# Fitting a minibinder to a DUF1360 protein

A polar glutamine stands amid the leucines, isoleucines and phenylalanines of a largely helical binding site. It belongs to the target, a DUF1360 domain-containing protein from unclassified Chloroflexota, which a 71-residue minibinder meets with two helices. All structures and outcomes here are computed predictions, plausible but untested by experiment.

Target sequence: MNTLTRWILLAAACNQITTIVTESLLFKPVRERIAERSSYLGELVSCHLCFGTWVGIALATLFRPRLVPGIPVISTAVEGFAIAFGGRVFNEVTGLLKREVRRTEEETKILEEVSKTEEQLEASAS

Starting binder: DDEEEARAILKIIAGALAMEYKDKKAVGEEPYVEAEREFLKMTVRITAEMSGMSPERMVRMFEDFFEEFAQ

Each step mutates the current lead, the best design so far, beginning with the starting binder. Mutated residues always belong to the binder, and their partners to the target.

## Step 1

Asp23 hydrogen-bonds to the backbone of target Leu25 and Leu26, Tyr32 lies against Lys98, Val101 and Arg102, and Thr47 touches Thr5, Ile8 and Leu9. What follows from Asp23Tyr, Tyr32Asp and Thr47Leu?

Prediction: A loss. Asp32 forms a salt bridge with target Arg102 but leaves Val101, while Leu47 keeps the same partners. Tyr23 gives up both backbone hydrogen bonds, which probably suit a small carboxylate better.

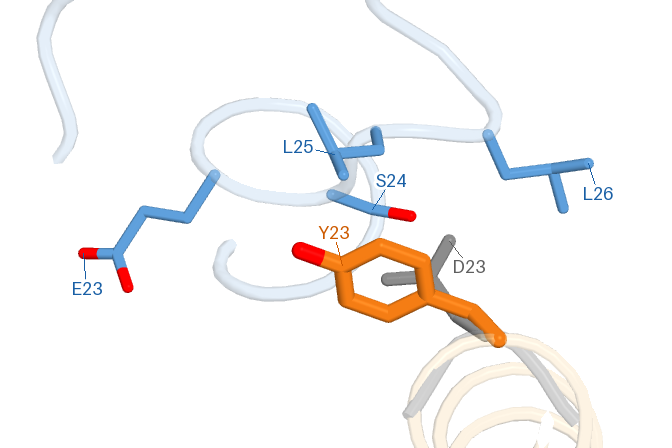
Asp23Tyr, with the old side chain gray, the new one orange, and target Ser24, Leu25 and Leu26 blue. These views use one predicted model apiece and draw its polar contacts as dashes; the text goes by what most predictions agree on, which may be fewer bonds.

## Step 2

Asp2 bonds to the backbone of target Met1, Ile9 touches Leu9, Leu10 and Phe63, and Glu36 hydrogen-bonds to Gln16. How do Asp2Glu, Ile9Phe and Glu36Gln fare?

Prediction: The three bring a loss. Glu2 keeps its contacts and Phe9 adds target Met1, but Gln36 bonds to Thr94 instead of Gln16. Leaving that glutamine may be the cost.

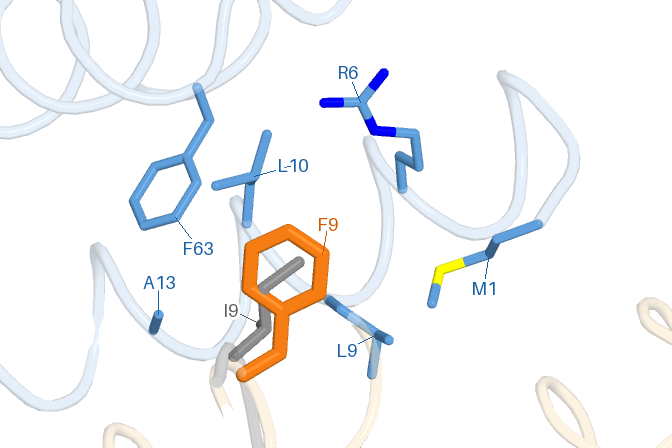
Ile9Phe beside target Met1, Leu9, Leu10 and Phe63.

## Step 3

Met19 rests on target Ile20 and Phe27, Glu36 bonds to Gln16, and Phe39 sits against Phe90, Val93 and Leu97. What do Met19Asp, Glu36His and Phe39Met do?

Prediction: A large loss results. The binder cannot be placed reliably, so its new contacts are unknown. Aspartate's charge beside hydrophobic residues is one plausible problem.

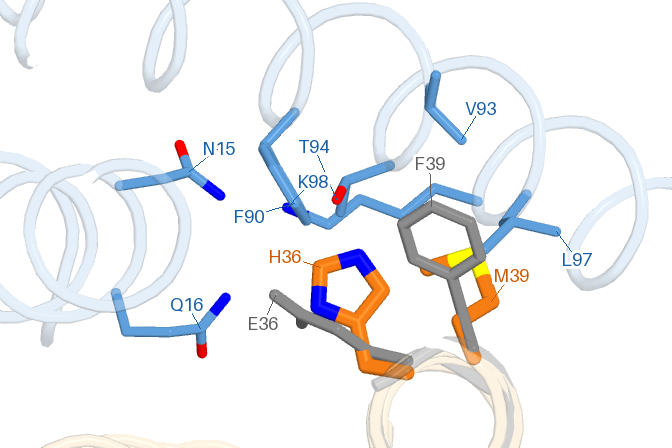
Glu36His and Phe39Met, laid onto the earlier design's pose, near target Gln16, Phe90, Val93 and Leu97.

## Step 4

Ile9, in the first helix, meets target Leu9, Leu10 and Phe63. What happens with Ile9Tyr alone?

Prediction: A gain, making this the current lead. Tyr9 keeps the same partners, binder Met50 adds a backbone hydrogen bond to target Asn2, and some neighbouring contacts with Met1 and Phe63 disappear. The broader ring may cover this hydrophobic patch better, though the contacts do not settle why.

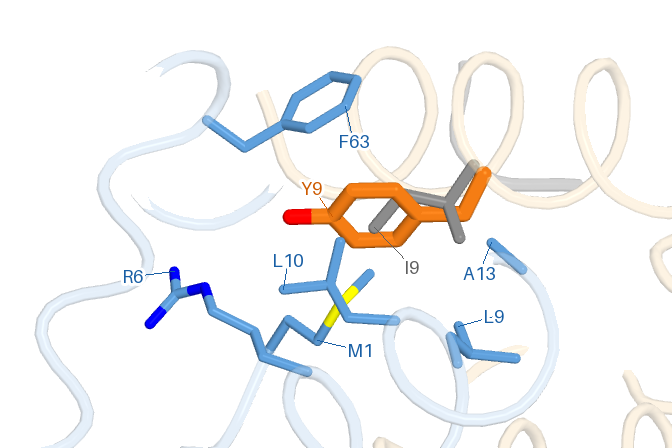
Ile9Tyr beside target Leu9, Leu10 and Phe63.

## Step 5

Along the second helix, Pro31 grazes target Val101 and Glu105, Glu36 meets Gln16 and Thr94, and Met50 lies on Leu4 and Ile8. What comes of Pro31Arg, Glu36Asn and Met50Glu?

Prediction: Together they give a gain and are carried forward. Arg31 rests on target Val101 and forms a salt bridge with Glu105. Asn36 keeps the hydrogen bond to target Gln16, and binder Glu20 adds another. These polar pairings may outweigh the packing lost at positions 36 and 50.

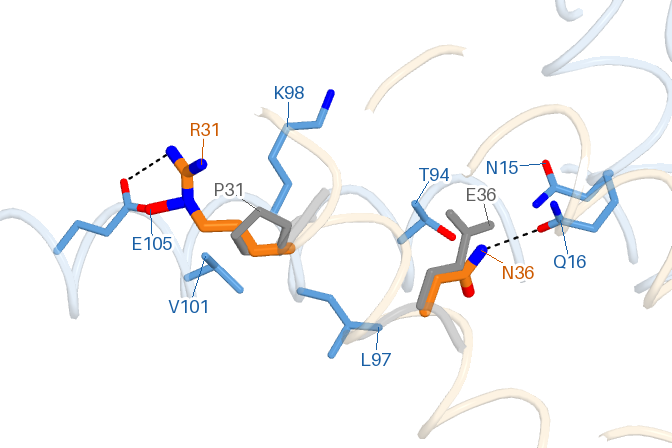
Glu36Asn and Pro31Arg near target Gln16, Val101 and Glu105.

## Step 6

Glu20 bonds to target Gln16, Tyr32 touches Lys98 and Val101, and Phe39 meets Phe90, Val93 and Leu97. How does the design respond to Glu20Ser, Tyr32Leu and Phe39Val?

Prediction: It suffers a large loss. Leu32 keeps its partners and adds target Arg102, but Ser20 misses Gln16 and Val39 retains only Leu97. Both of those side chains are probably too short.

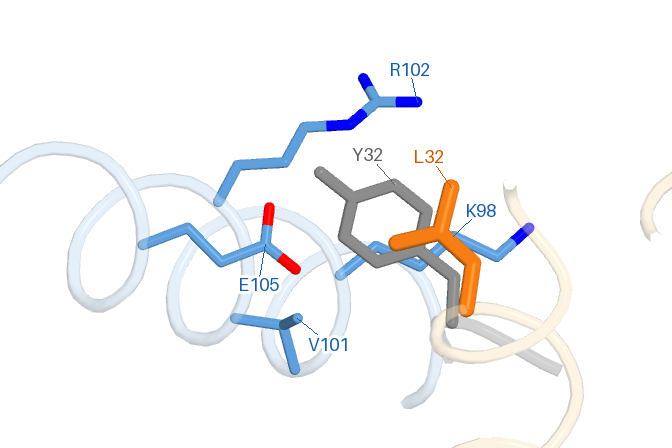
Tyr32Leu beside target Lys98, Val101 and Arg102.

## Step 7

Asp1 and Glu34 have no lasting contact with the target, while Thr47 touches its Thr5 and Ile8. What is the effect of Asp1Ser, Glu34Asp and Thr47Val?

Prediction: A gain, and all three join the current lead. Val47 adds target Leu9 and bonds through its backbone to Thr5. Swapping a hydroxyl for a methyl plausibly suits this nonpolar spot without adding bulk, although the other mutations may contribute.

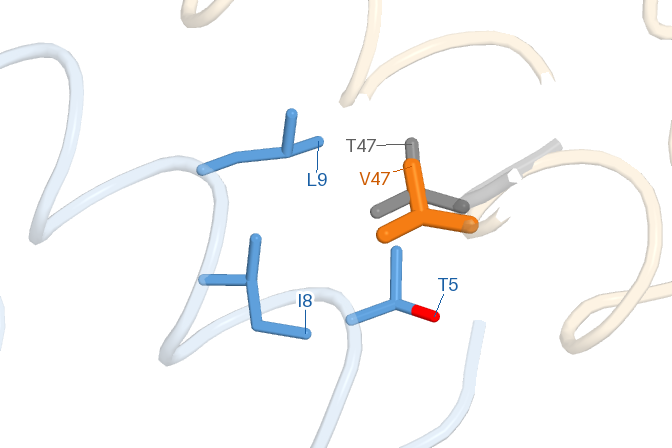
Thr47Val beside target Thr5, Ile8 and Leu9.

## Step 8

Asp2 holds target Met1, Glu5 forms a salt bridge with Arg6, and binder Leu10 just reaches target Leu9. Where do Asp2Glu, Glu5Met and Leu10Ala take the design?

Prediction: To a large loss, with no dependable model of the complex. Methionine cannot keep the salt bridge, and alanine might support the binder's fold less well, but neither explanation can be checked against contacts.

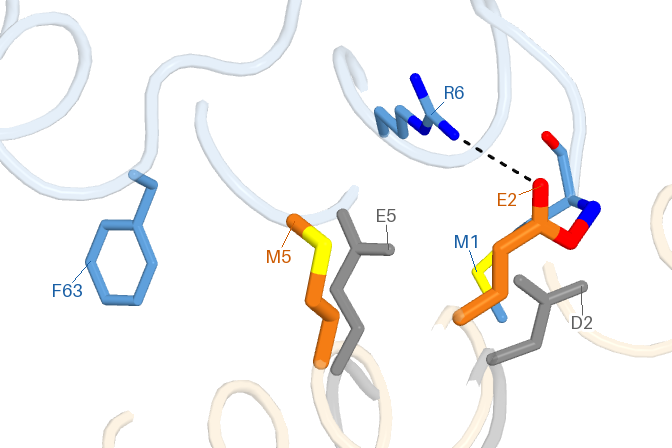
Asp2Glu and Glu5Met with target Met1, Arg6 and Phe63.

## Step 9

Ala8 brushes target Phe63, Glu20 bonds to Gln16, and Tyr32 lies along Lys98 and Val101. What should be expected of Ala8Leu, Glu20Asn and Tyr32Arg?

Prediction: The outcome is a large loss. Leu8 settles against target Phe63, but Asn20 drops the Gln16 bond. Arg32 sits near target Arg102, and binder Arg31 loses its salt bridge. Repulsion and broken polar pairings probably combine.

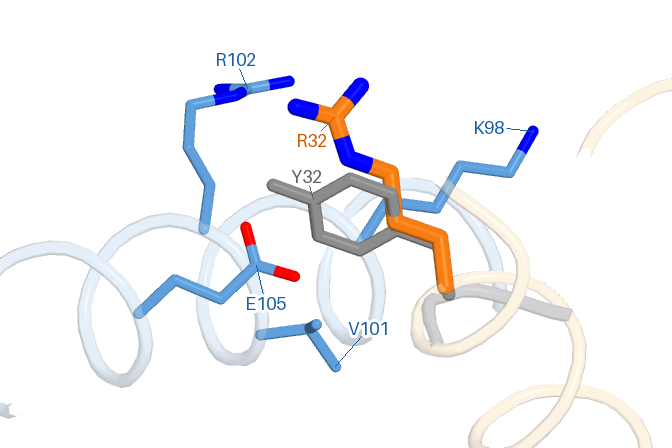
Tyr32Arg beside target Val101, Arg102 and Glu105.

## Step 10

Ala35, in the second helix, makes only glancing contact with target Leu97 and Val101. How does Ala35Ile fare?

Prediction: It produces a loss. Ile35 engages both residues, but binder Arg31 slips off target Val101, and binder Ile12 off target Ala13. The branched side chain may crowd its neighbours or favor the helix less than alanine.

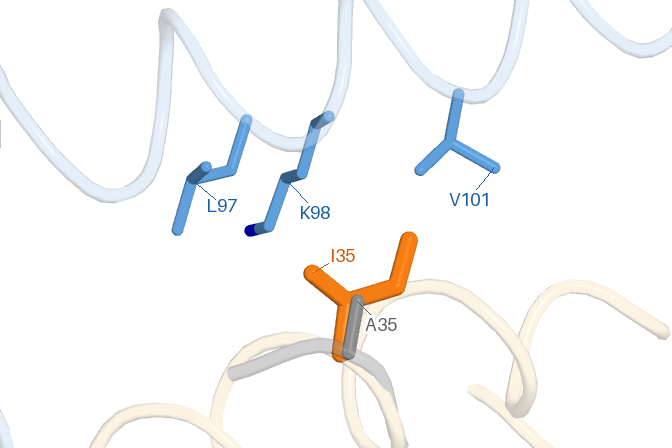
Ala35Ile beside target Leu97, Lys98 and Val101.

## Step 11

Leu17 skims target Gln16, Arg31 pairs with Glu105, and Ser51 hydrogen-bonds to Thr5. What results from Leu17Lys, Arg31Met and Ser51Glu?

Prediction: A loss, despite new hydrogen bonds from Lys17 to target Gln16 and from Glu51 to the backbone of Asn2. Met31 cannot form the salt bridge, and binder Asn36 releases target Gln16, so the new bonds may be worth less than the old.

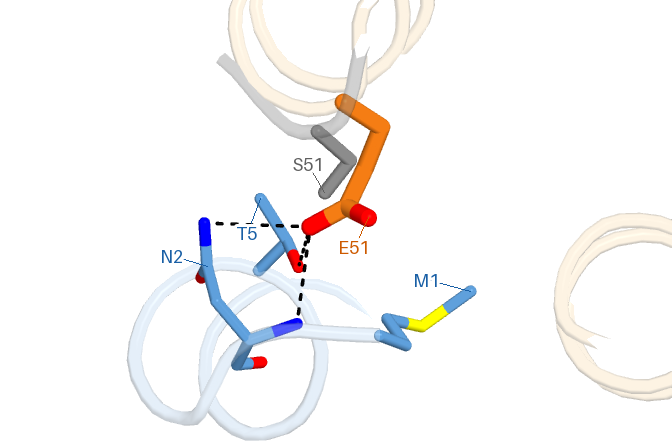
Ser51Glu beside target Met1, Asn2 and Thr5.

## Step 12

Ala6 grazes target Met1, Ala26 has no regular partner, and Glu50 bonds through its backbone to Asn2. What do Ala6Val, Ala26Lys and Glu50Met bring?

Prediction: Essentially no change, so the current lead stays. Val6 rests on target Met1, and Met50 trades the Asn2 bond for contact with Leu4 and Ile8, perhaps an even exchange.

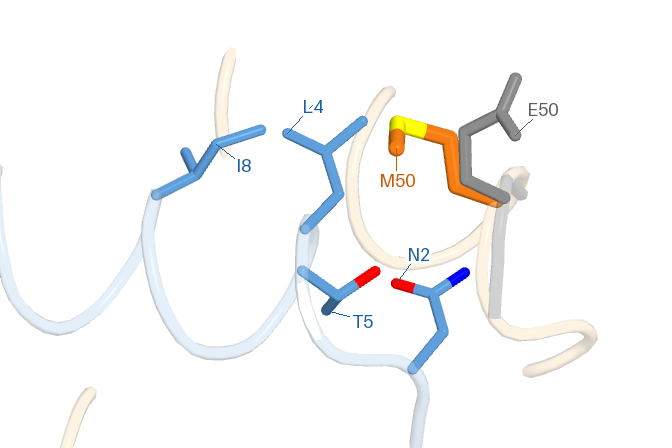
Glu50Met beside target Asn2, Leu4 and Ile8.

## Step 13

Tyr9 now touches target Met1, Leu9, Leu10 and Phe63, Asn36 bonds to Gln16, and Val47 meets Thr5, Ile8 and Leu9. What if Tyr9Ile, Asn36Glu and Val47Thr restore the starting residues?

Prediction: A loss follows. Ile9 leaves target Met1, and Thr47 lacks the backbone bond to Thr5. Glu36 still bonds to target Gln16, but binder Glu20 does not, possibly because two carboxylates repel around one glutamine.

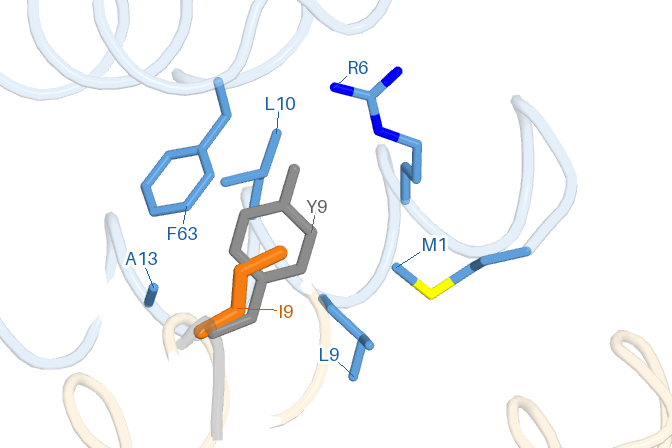
Tyr9Ile beside target Met1, Leu9, Leu10 and Phe63.

## Step 14

Asp2 holds target Met1, Phe39 lies against Phe90, Val93 and Leu97, and the Glu50 backbone bonds to Asn2. How do Asp2Glu, Phe39Leu and Glu50Val compare with the current lead?

Prediction: They amount to a loss. Glu2 keeps its contacts, Val50 swaps the bond for packing against target Thr5, and Leu39 no longer reaches Phe90. The missing contact between aromatic rings may matter.

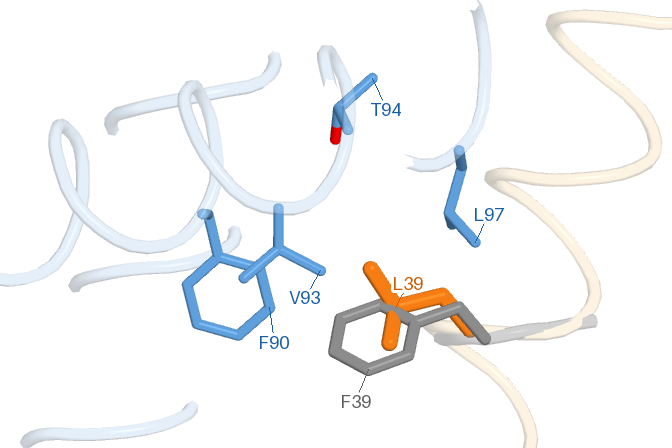
Phe39Leu beside target Phe90, Val93 and Leu97.

## Step 15

Met19, in the first helix, rests against target Ile20 and Phe27. What does Met19Phe do?

Prediction: The result is neutral, and Met19 stays. Phe19 keeps target Ile20 and exchanges Phe27 for Leu26, suggesting that either hydrophobic shape serves here.

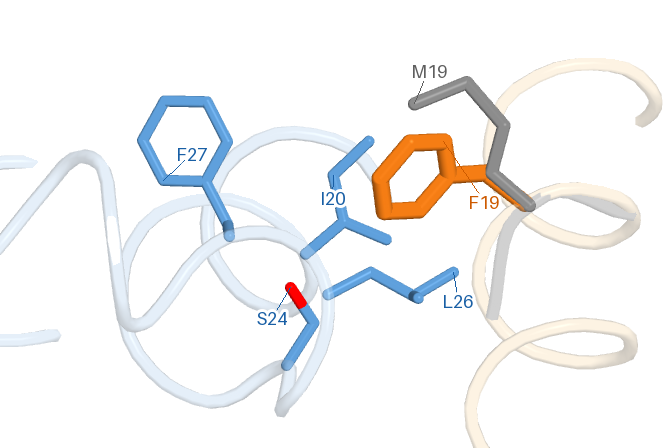
Met19Phe beside target Ile20, Leu26 and Phe27.

## Step 16

Ala6 brushes target Met1, Asn36 bonds to Gln16, and Phe39 touches Phe90, Val93 and Leu97. What follows from Ala6Glu, Asn36Ser and Phe39Met?

Prediction: This combination is a loss. Glu6 contacts target Met1 and Met39 keeps the ring's partners, but Ser36 loses the Gln16 bond. Serine is probably too short, and flexible methionine may fit less snugly than a ring.

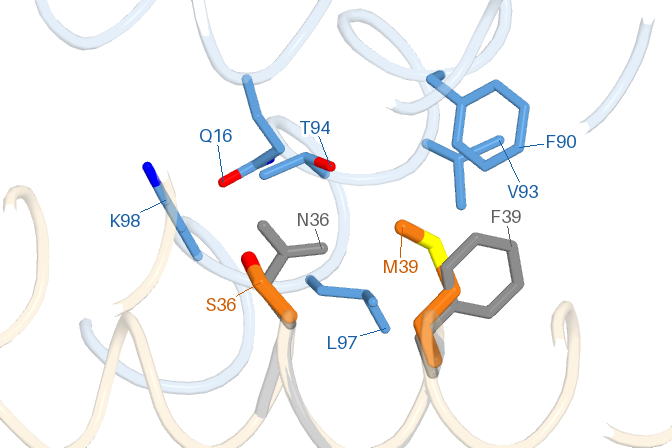
Phe39Met and Asn36Ser near target Gln16, Phe90, Val93 and Leu97.

## Step 17

Ala6, early in the first helix, lies just within reach of target Met1. What is the effect of Ala6Gln alone?

Prediction: No appreciable change, and the current lead stands. Gln6 leans on target Met1, while binder Glu50 loses its bond to Asn2. Extra contact at this edge seems to offer little.

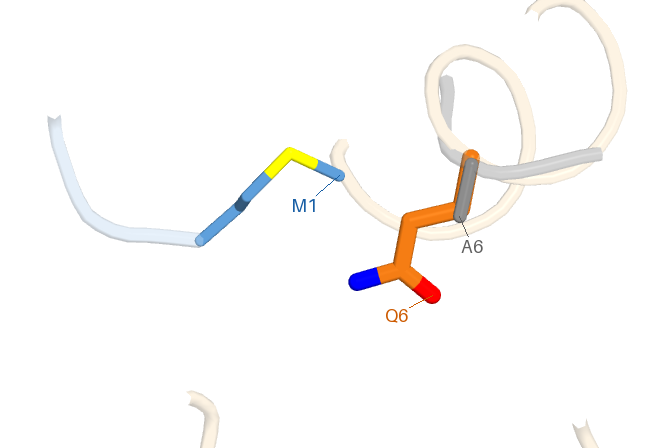
Ala6Gln beside target Met1.

## What this target wants

The best design is the one from step 7, a large predicted gain over the start, with a confidently modelled interface. It carries Asp1Ser, Ile9Tyr, Pro31Arg, Glu34Asp, Glu36Asn, Thr47Val and Met50Glu.

Final binder: SDEEEARAYLKIIAGALAMEYKDKKAVGEERYVDANREFLKMTVRIVAEESGMSPERMVRMFEDFFEEFAQ

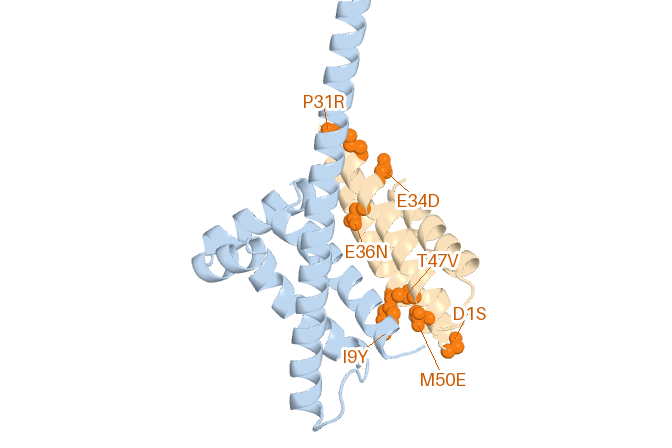
The final complex, with the target pale blue, the binder pale orange, and side chains that differ from the start as orange spheres.

The predictions favor a hydrophobic face spanning both binder helices. Tyr9, the only gain traced to a single mutation, covers target Leu9, Leu10 and Phe63. Binder Ile12 and Ile13 extend that face, with methionine or phenylalanine at 19 and a compact valine at 47. Binder Phe39, Leu40 and Thr43 gather around target Phe90.

They also favor well-placed polar partners. Binder Glu20 and Asn36 share target Gln16, Asp2 and Asp23 hold the target's backbone, and Glu5 and Arg31 pair with target Arg6 and Glu105, respectively. Binder Tyr32 lies along target Lys98 and Val101.

The predictions disfavor replacing binder Phe39 or Tyr32, shortening Glu20 and removing either salt bridge, although each was tried only alongside other mutations. Added packing is no guarantee of a predicted gain: glutamine at binder position 6 makes no clear difference, and isoleucine at 35 fares worse than alanine.